# Designing an antibody Fv against a DUF1491 family protein

The target is a DUF1491 family protein from Acetobacteraceae: MTARLKAGLWVRALLRQTAMQGHSAMVLRRGDEDAGAVIVVLIDRAGGLAVLREQAAFGEDEAGWTRVEVADQAALDAYLDRQRRYDPDLWVIELEVPAVSDPVEGTLGTRGAA

The starting Fv, numbered sequentially along its heavy (H:) and light (L:) chains: VH: QVQLQQSGPELVRPGASVKISCKASGYDVTELGINWVKQRPGQGLEWIGWIRLDNGETKYNEKFKGKATLTVDKSSSTAFMQLSSLTSEDSAVYFCATGYLFRFNYWGQGTTVTVSS VL: DIVMTQAAFSNPVTLGTSASISCRSSKSLKAIYSGNMLYWYLQRPGQSPQLLIYRASIRYSGVPDRFSGSGSGTDFALRISRVEAEDVGVYYCGQSYSSPVTFGTGTKLELK

Co-folded model of the target and the binder:
Amino acid sequence: MTARLKAGLWVRALLRQTAMQGHSAMVLRRGDEDAGAVIVVLIDRAGGLAVLREQAAFGEDEAGWTRVEVADQAALDAYLDRQRRYDPDLWVIELEVPAVSDPVEGTLGTRGAA
Amino acid sequence: QVQLQQSGPELVRPGASVKISCKASGYDVTELGINWVKQRPGQGLEWIGWIRLDNGETKYNEKFKGKATLTVDKSSSTAFMQLSSLTSEDSAVYFCATGYLFRFNYWGQGTTVTVSS
Amino acid sequence: DIVMTQAAFSNPVTLGTSASISCRSSKSLKAIYSGNMLYWYLQRPGQSPQLLIYRASIRYSGVPDRFSGSGSGTDFALRISRVEAEDVGVYYCGQSYSSPVTFGTGTKLELK
Repeated sequence: MTARLKAGLWVRALLRQTAMQGHSAMVLRRGDEDAGAVIVVLIDRAGGLAVLREQAAFGEDEAGWTRVEVADQAALDAYLDRQRRYDPDLWVIELEVPAVSDPVEGTLGTRGAA
Repeated sequence: QVQLQQSGPELVRPGASVKISCKASGYDVTELGINWVKQRPGQGLEWIGWIRLDNGETKYNEKFKGKATLTVDKSSSTAFMQLSSLTSEDSAVYFCATGYLFRFNYWGQGTTVTVSS
Repeated sequence: DIVMTQAAFSNPVTLGTSASISCRSSKSLKAIYSGNMLYWYLQRPGQSPQLLIYRASIRYSGVPDRFSGSGSGTDFALRISRVEAEDVGVYYCGQSYSSPVTFGTGTKLELK
């Protein structure tokens, strides 16, 4: 039994929590509602960019995020295009943060718990 | 609203250095990226680089690495650009600019640097 | 670096008629999810640049609706309907798709 949250449900919960905290998040690309993997694109007001990719889980305590550095929009597009070819069911979420260099991975949550 | 106030004009000799400032004031200025833009007389615009007011993180146009050094004083919300080893090619108006991402809707008034022997 | 190409001068125009300024980039500026990362600026004589258009076609707040942007990928244009005397100046296109940020060399709008 793998009681992992459906991707669409987790995404909607993230959007709701972010809005309640007064922050901006939006769906850039809808993926598969059940099994789609999630990529979070981090942006900040100064023009910073970074990517968090959902890490494969071996259990709730091992789920997490892999940070991918991208220097500009061209690098981000190249990364996203490559990931979409590997996984056409992929979700892409944009999240605005105060600074992309701050490590937000620990507070973002995971799909490992229901 | 954001306002950017730059330091006054500079007349300097070749080989010297100059440091110009850009003070940000207004609403919510601490998360801003201050961009520096060079304009030579009668020429277009060149992006030099960018610095965050809150933590001093920078990005440079590779063309200006070694020429320009960007720093910040967080307490006064002031960005600085130092230009080193000045030549006549460095004579220009230097603007600071900011906005959401790279939508430069706020510009300083410009600082004229004249390199003269 | 992405090269932004503009003609140095527009065709001179009569007040109240329309003008069009072209900009071409050496590479596509169309982001997968963010649209075309192209900007238009006006620099009036003796002034700092001011933002007119972002994402190729979106007017910045307070910019009159007689300014409109169009184009996609590598070819872009700024149209000014009913040109006024205050529109005289140099128009720059700029891009933020790839670092470094780059600008065109500017197109001077002239009146007949």

Every structure and binding outcome here comes from computation, not from experiment.

## The CDR-H3 loop

Round 1. With Y to F at position H:100, is binding stronger or weaker?

Prediction: Much weaker. H:Y100 rests against target residues R45 and E96 and hydrogen-bonds to E96. Phenylalanine keeps only the R45 contact, and the binder shifts on the target. Since the mutation removes just a hydroxyl, that group probably helps anchor the loop. The parent sequence keeps its tyrosine.

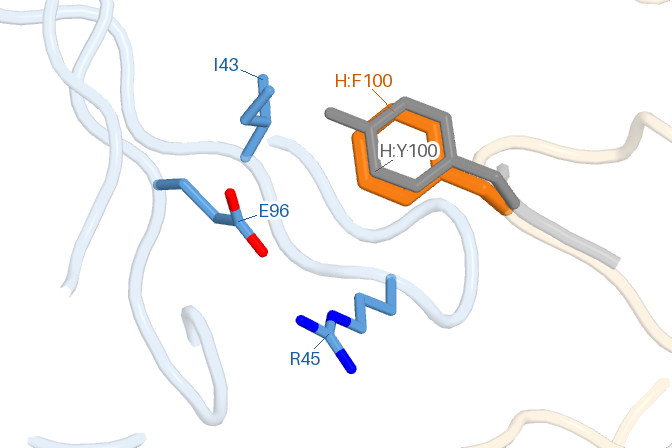
Y to F at position H:100 near target I43, R45 and E96, with the old side chain in gray, the new one in orange and target residues in blue. Each close-up shows one of several predicted models, with close polar atoms joined by dashes; only those that persist from model to model count as bonds in the text.

Round 2. What happens to binding with L to I at position H:101?

Prediction: It likely stays put. Both residues form a backbone-to-backbone hydrogen bond with target R45, which needs no particular side chain. Isoleucine adds packing against R45 and G47, while H:Y100 loses its packing on E96. The mutation is not kept.

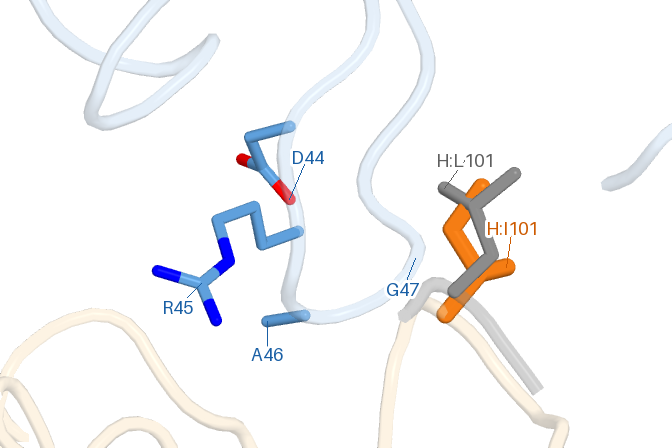
L to I at position H:101, with target D44, R45, A46 and G47.

## CDR-L3 and the surrounding loops

Round 3. What if we go with K to W at position H:59 and S to W at position L:98?

Prediction: Binding gets far weaker. In the parent sequence, H:K59 in CDR-H2 hydrogen-bonds to the backbone of target A71, and L:S98 in CDR-L3 grazes D72 and A74. The variant has no reliable placement on the target, so its contacts cannot be read. Two bulky rings may be too much here, but neither can be blamed alone. Both are dropped.

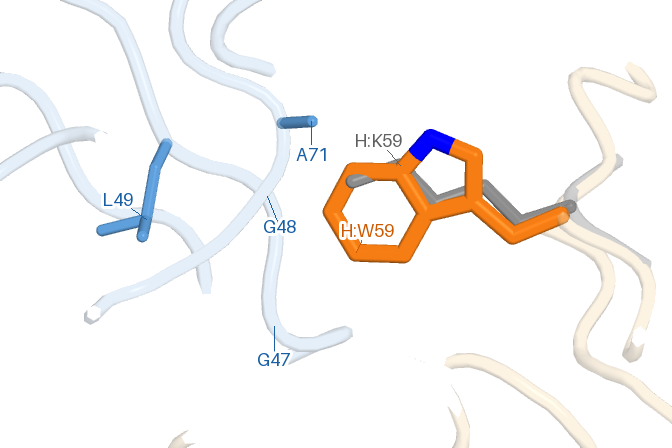
K to W at position H:59, with the variant laid onto the parent sequence's pose beside target G47, G48, L49 and A71.

Round 4. Does L to I at position H:32, together with S to D at position L:98, strengthen the binder's hold?

Prediction: No, it weakens it greatly. In CDR-H1, H:L32 only brushes target R45 and A46, and isoleucine brushes just A46. L:D98 packs against A74 but brings a negative charge close to target D72. Elsewhere, H:E57 loses its hydrogen bond to S101. Repulsion between the aspartates is a plausible cause, although it is not tested alone. Neither mutation is kept.

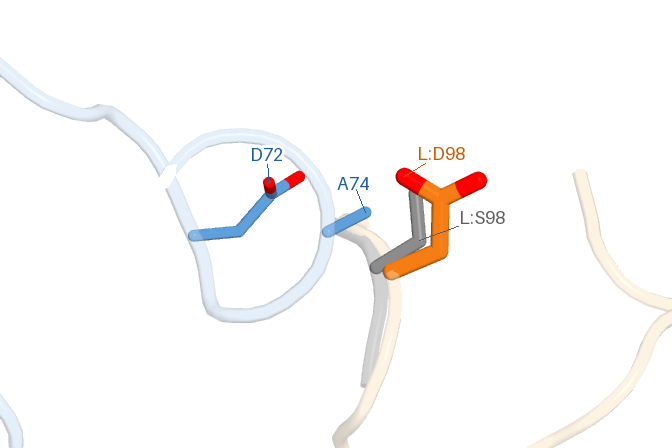
S to D at position L:98, with target D72 and A74.

Round 5. True or false: a variant with I to L at position L:32 binds about as well as the parent sequence?

Prediction: True. This CDR-L1 residue lies against target D77, in a helix, and hydrogen-bonds to it through its own backbone. Leucine preserves both interactions and also reaches D81, to no evident benefit. Either greasy side chain seems to fit, and isoleucine stays.

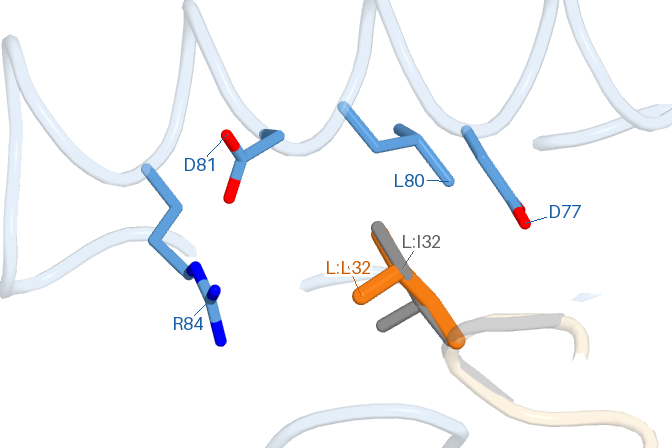
I to L at position L:32, with target D77, L80, D81 and R84.

Round 6. What is the outcome of Y to W at position L:33 plus Y to M at position L:97?

Prediction: A large reduction in binding. L:Y33 in CDR-L1 nestles against target L28, R29 and L80. L:Y97 in CDR-L3 covers Q73, A74 and D77, with backbone-to-backbone hydrogen bonds to the first two and a further hydrogen bond to D77. With both replaced, no dependable model of the complex emerges, and their shares of the loss cannot be separated. Both tyrosines remain.

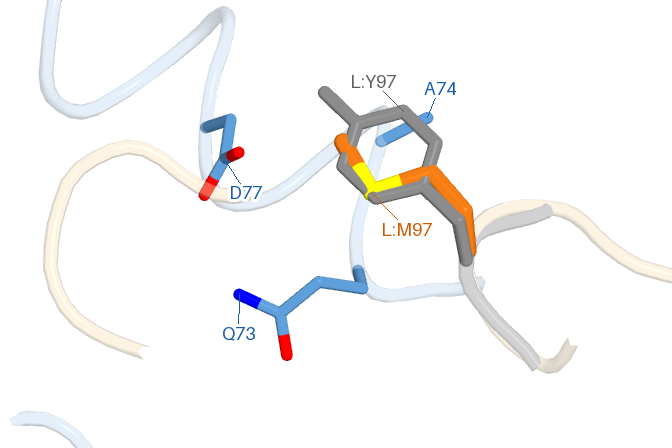
Y to M at position L:97, with target Q73, A74 and D77.

Round 7. Pair Y to M at position L:97 with G to E at position H:99 instead: stronger or weaker?

Prediction: Far weaker. Methionine retains the tyrosine's backbone bonds and packing but cannot supply its hydrogen bond to target D77. In CDR-H3, H:G99 skims R45, and glutamate makes only glancing contact with R45, A46 and G47.

H:E31 gains a salt bridge to R45, but H:Y100 loses its hold on E96 and H:E57 its bond to S101. Both chains give up polar contacts, so either mutation could be responsible. The pair is discarded.

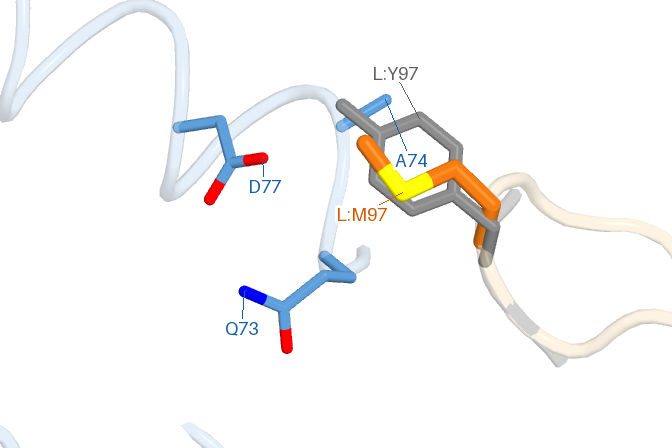
Y to M at position L:97 beside target Q73, A74 and D77.

Round 8. How does binding respond to S to L at position L:99?

Prediction: It likely goes up. Serine and leucine both sit against target D72 and hydrogen-bond to it through the binder's backbone. The contacts are unchanged, so they do not explain the gain; perhaps the larger nonpolar side chain buries more surface. This variant becomes the parent sequence.

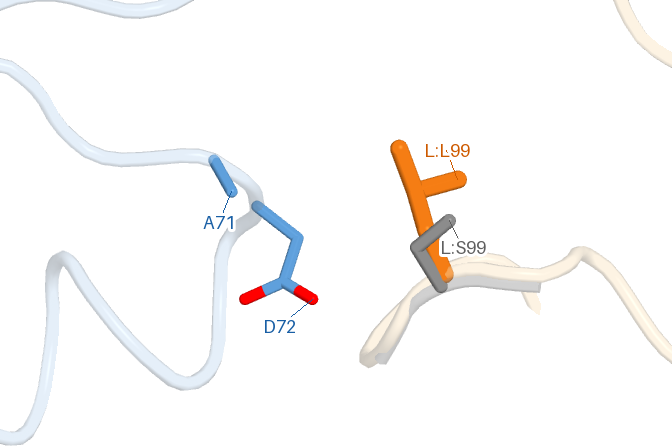
S to L at position L:99, with target A71 and D72.

Round 9. What happens if we go with S to A at position L:98?

Prediction: Binding is roughly unchanged. In the new parent sequence, L:S98 hydrogen-bonds to target D72, whereas alanine merely grazes D72 and A74. That bond appears dispensable. With rounds 3 and 4, this tentatively suggests that being small and uncharged matters more here. Serine is retained.

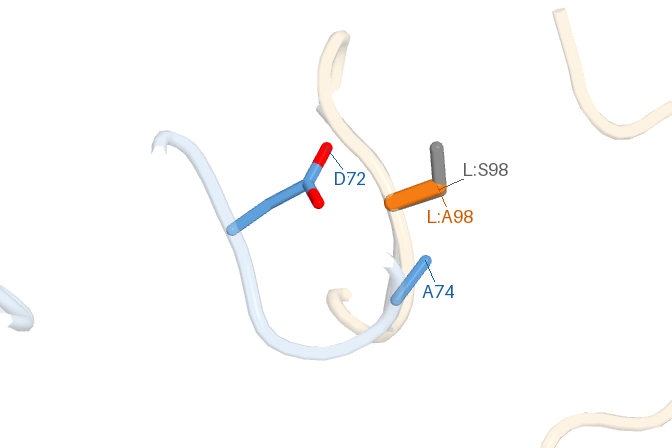
S to A at position L:98, with target D72 and A74.

Round 10. Does Y to S at position L:97 tighten the binder's grip?

Prediction: No, binding gets much weaker. Serine keeps the backbone bonds to target Q73 and A74 but loses the packing on Q73, A74 and D77, along with the hydrogen bond to D77. New contacts from L:I32 to D81 and from L:Y33 to V92 do not compensate.

This single mutation shows that the side chain matters. Serine has a hydroxyl too, but presumably lacks the ring's reach and surface. Tyrosine stays.

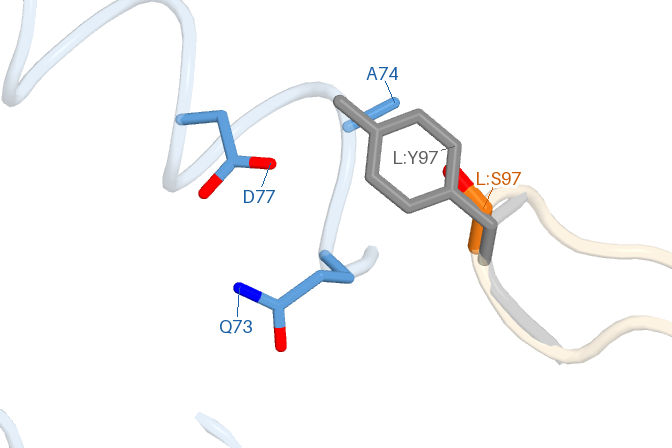
Y to S at position L:97, with target Q73, A74 and D77.

## The heavy-chain loops and CDR-L1

Round 11. True or false: N to D at position H:55 leaves binding about equal?

Prediction: True. Either side chain at this CDR-H2 position only skirts target A99 and S101. Nearby, H:W50 gains contact with A46, and H:E57 comes close to the similarly charged D44. H:R52 and H:K59 lose their bonds to the backbones of P98 and A71, and H:Y100 stops packing on E96. The contacts do not explain why so much rearrangement counts for so little. The mutation is not adopted.

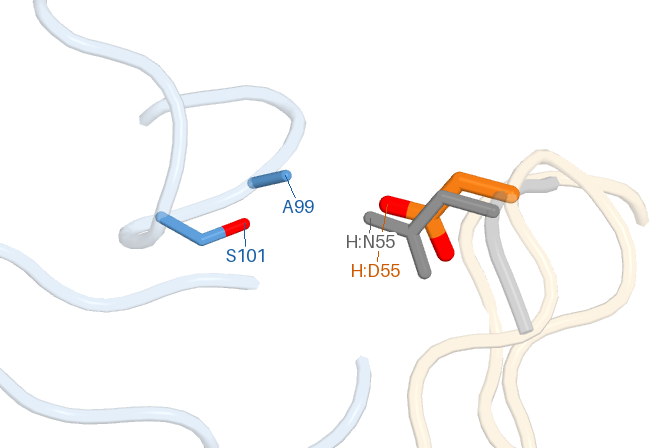
N to D at position H:55, with target A99 and S101.

Round 12. What comes of E to Q at position H:57 with M to Q at position L:37?

Prediction: No meaningful shift in binding. H:E57 in CDR-H2 gives up its hydrogen bond to target S101, and L:M37 in CDR-L1 its packing on Q73. Each glutamine makes only faint contact with the same partner, while L:Y33 picks up V92. Neither original interaction looks essential, but the parent sequence stands.

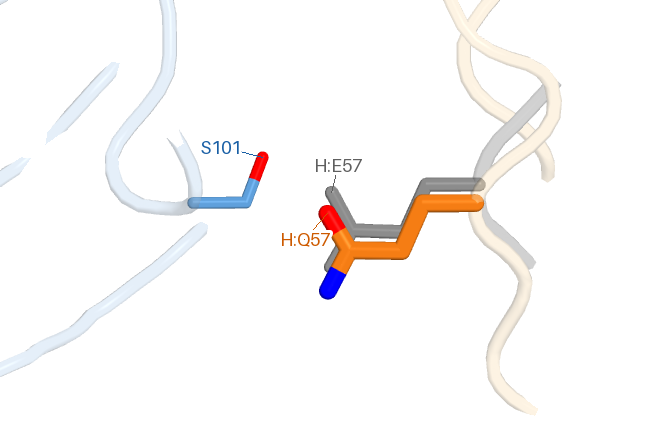
E to Q at position H:57, with target S101.

Round 13. With E to R at position H:31 and L to R at position H:101, is binding stronger or weaker?

Prediction: Stronger. In CDR-H1, H:R31 lies against target P98, as the glutamate does. H:R101 keeps leucine's backbone bond and packing with R45, extends the packing to I43 and G47, and adds hydrogen bonds to the backbones of D44, G47 and G48. Arginine's length and multiple donors suit a loop that offers backbone carbonyls.

The gain comes despite losing the salt bridge from H:D28 to R45 and the packing of H:Y100 on E96. The new network is a tempting explanation, but neither arginine is tested alone. Both join the parent sequence.

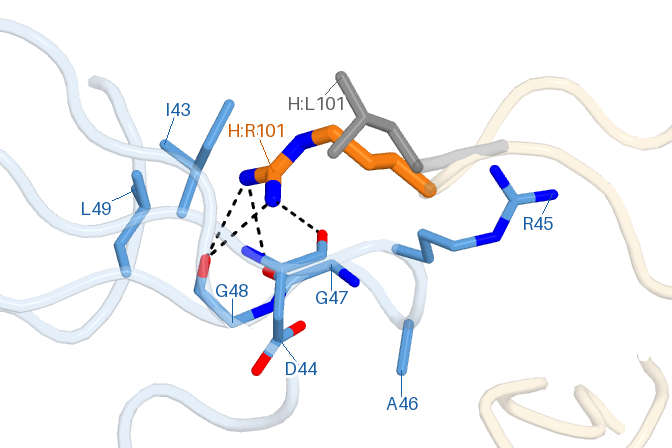
L to R at position H:101, with target I43, D44, R45, A46, G47, G48 and L49.

Round 14. What happens to binding with L to V at position L:29?

Prediction: It likely stays where it is. Neither residue at this CDR-L1 position makes lasting contact with the target. Elsewhere, H:W50 gains packing on A46, H:Y100 regains it on E96, and H:E57 loses its bond to S101. The mutation is left out.

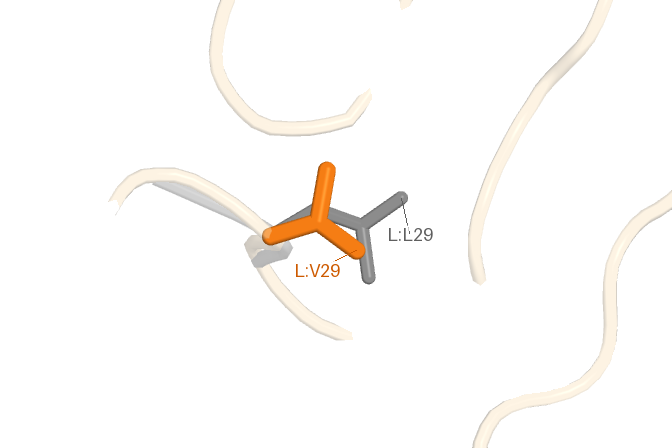
L to V at position L:29, with no target residue close enough to be drawn.

## The whole interface

The best design comes from round 13 and carries S to L at position L:99, E to R at position H:31 and L to R at position H:101. It is predicted to bind far better than the starting Fv, with a confidently modelled interface.

Its sequence: VH: QVQLQQSGPELVRPGASVKISCKASGYDVTRLGINWVKQRPGQGLEWIGWIRLDNGETKYNEKFKGKATLTVDKSSSTAFMQLSSLTSEDSAVYFCATGYRFRFNYWGQGTTVTVSS VL: DIVMTQAAFSNPVTLGTSASISCRSSKSLKAIYSGNMLYWYLQRPGQSPQLLIYRASIRYSGVPDRFSGSGSGTDFALRISRVEAEDVGVYYCGQSYSLPVTFGTGTKLELK

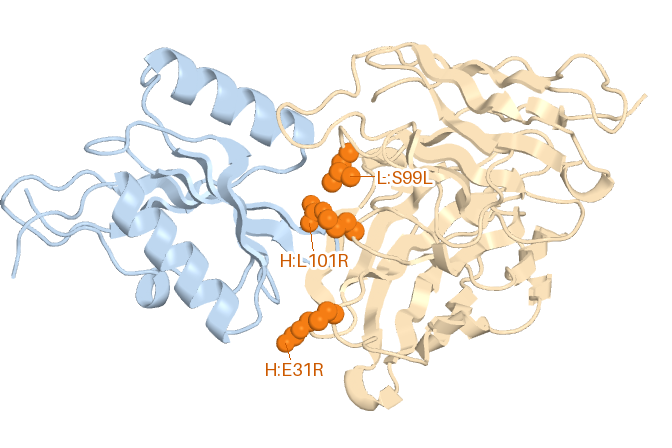
The whole final complex, with the target in pale blue, the binder in pale orange and side chains that differ from the start as orange spheres.

What does this target want from a binder? The predictions favor two tyrosines, each combining ring packing with a hydrogen bond to an acidic residue: H:Y100 at target R45 and E96, and L:Y97 at Q73, A74 and D77. They also favor leucine over serine at L:99, against D72, and arginine at H:101, along the target backbone from D44 to G48, though only tested together with H:R31.

The modelled interface also draws on H:R52, salt-bridged to D44, and L:Y33, which packs against L28, R29 and L80 and now hydrogen-bonds to R84. Neither is tested alone. Conservative changes appear tolerated at H:55, L:29 and L:32, as do glutamines at H:57 and L:37 together.

Above all, the predictions argue against removing the hydroxyl of H:Y100 or the ring of L:Y97. Less certainly, since the evidence comes from paired mutations, they favor keeping L:98 small and uncharged, with no bulky ring or extra acid beside target D72.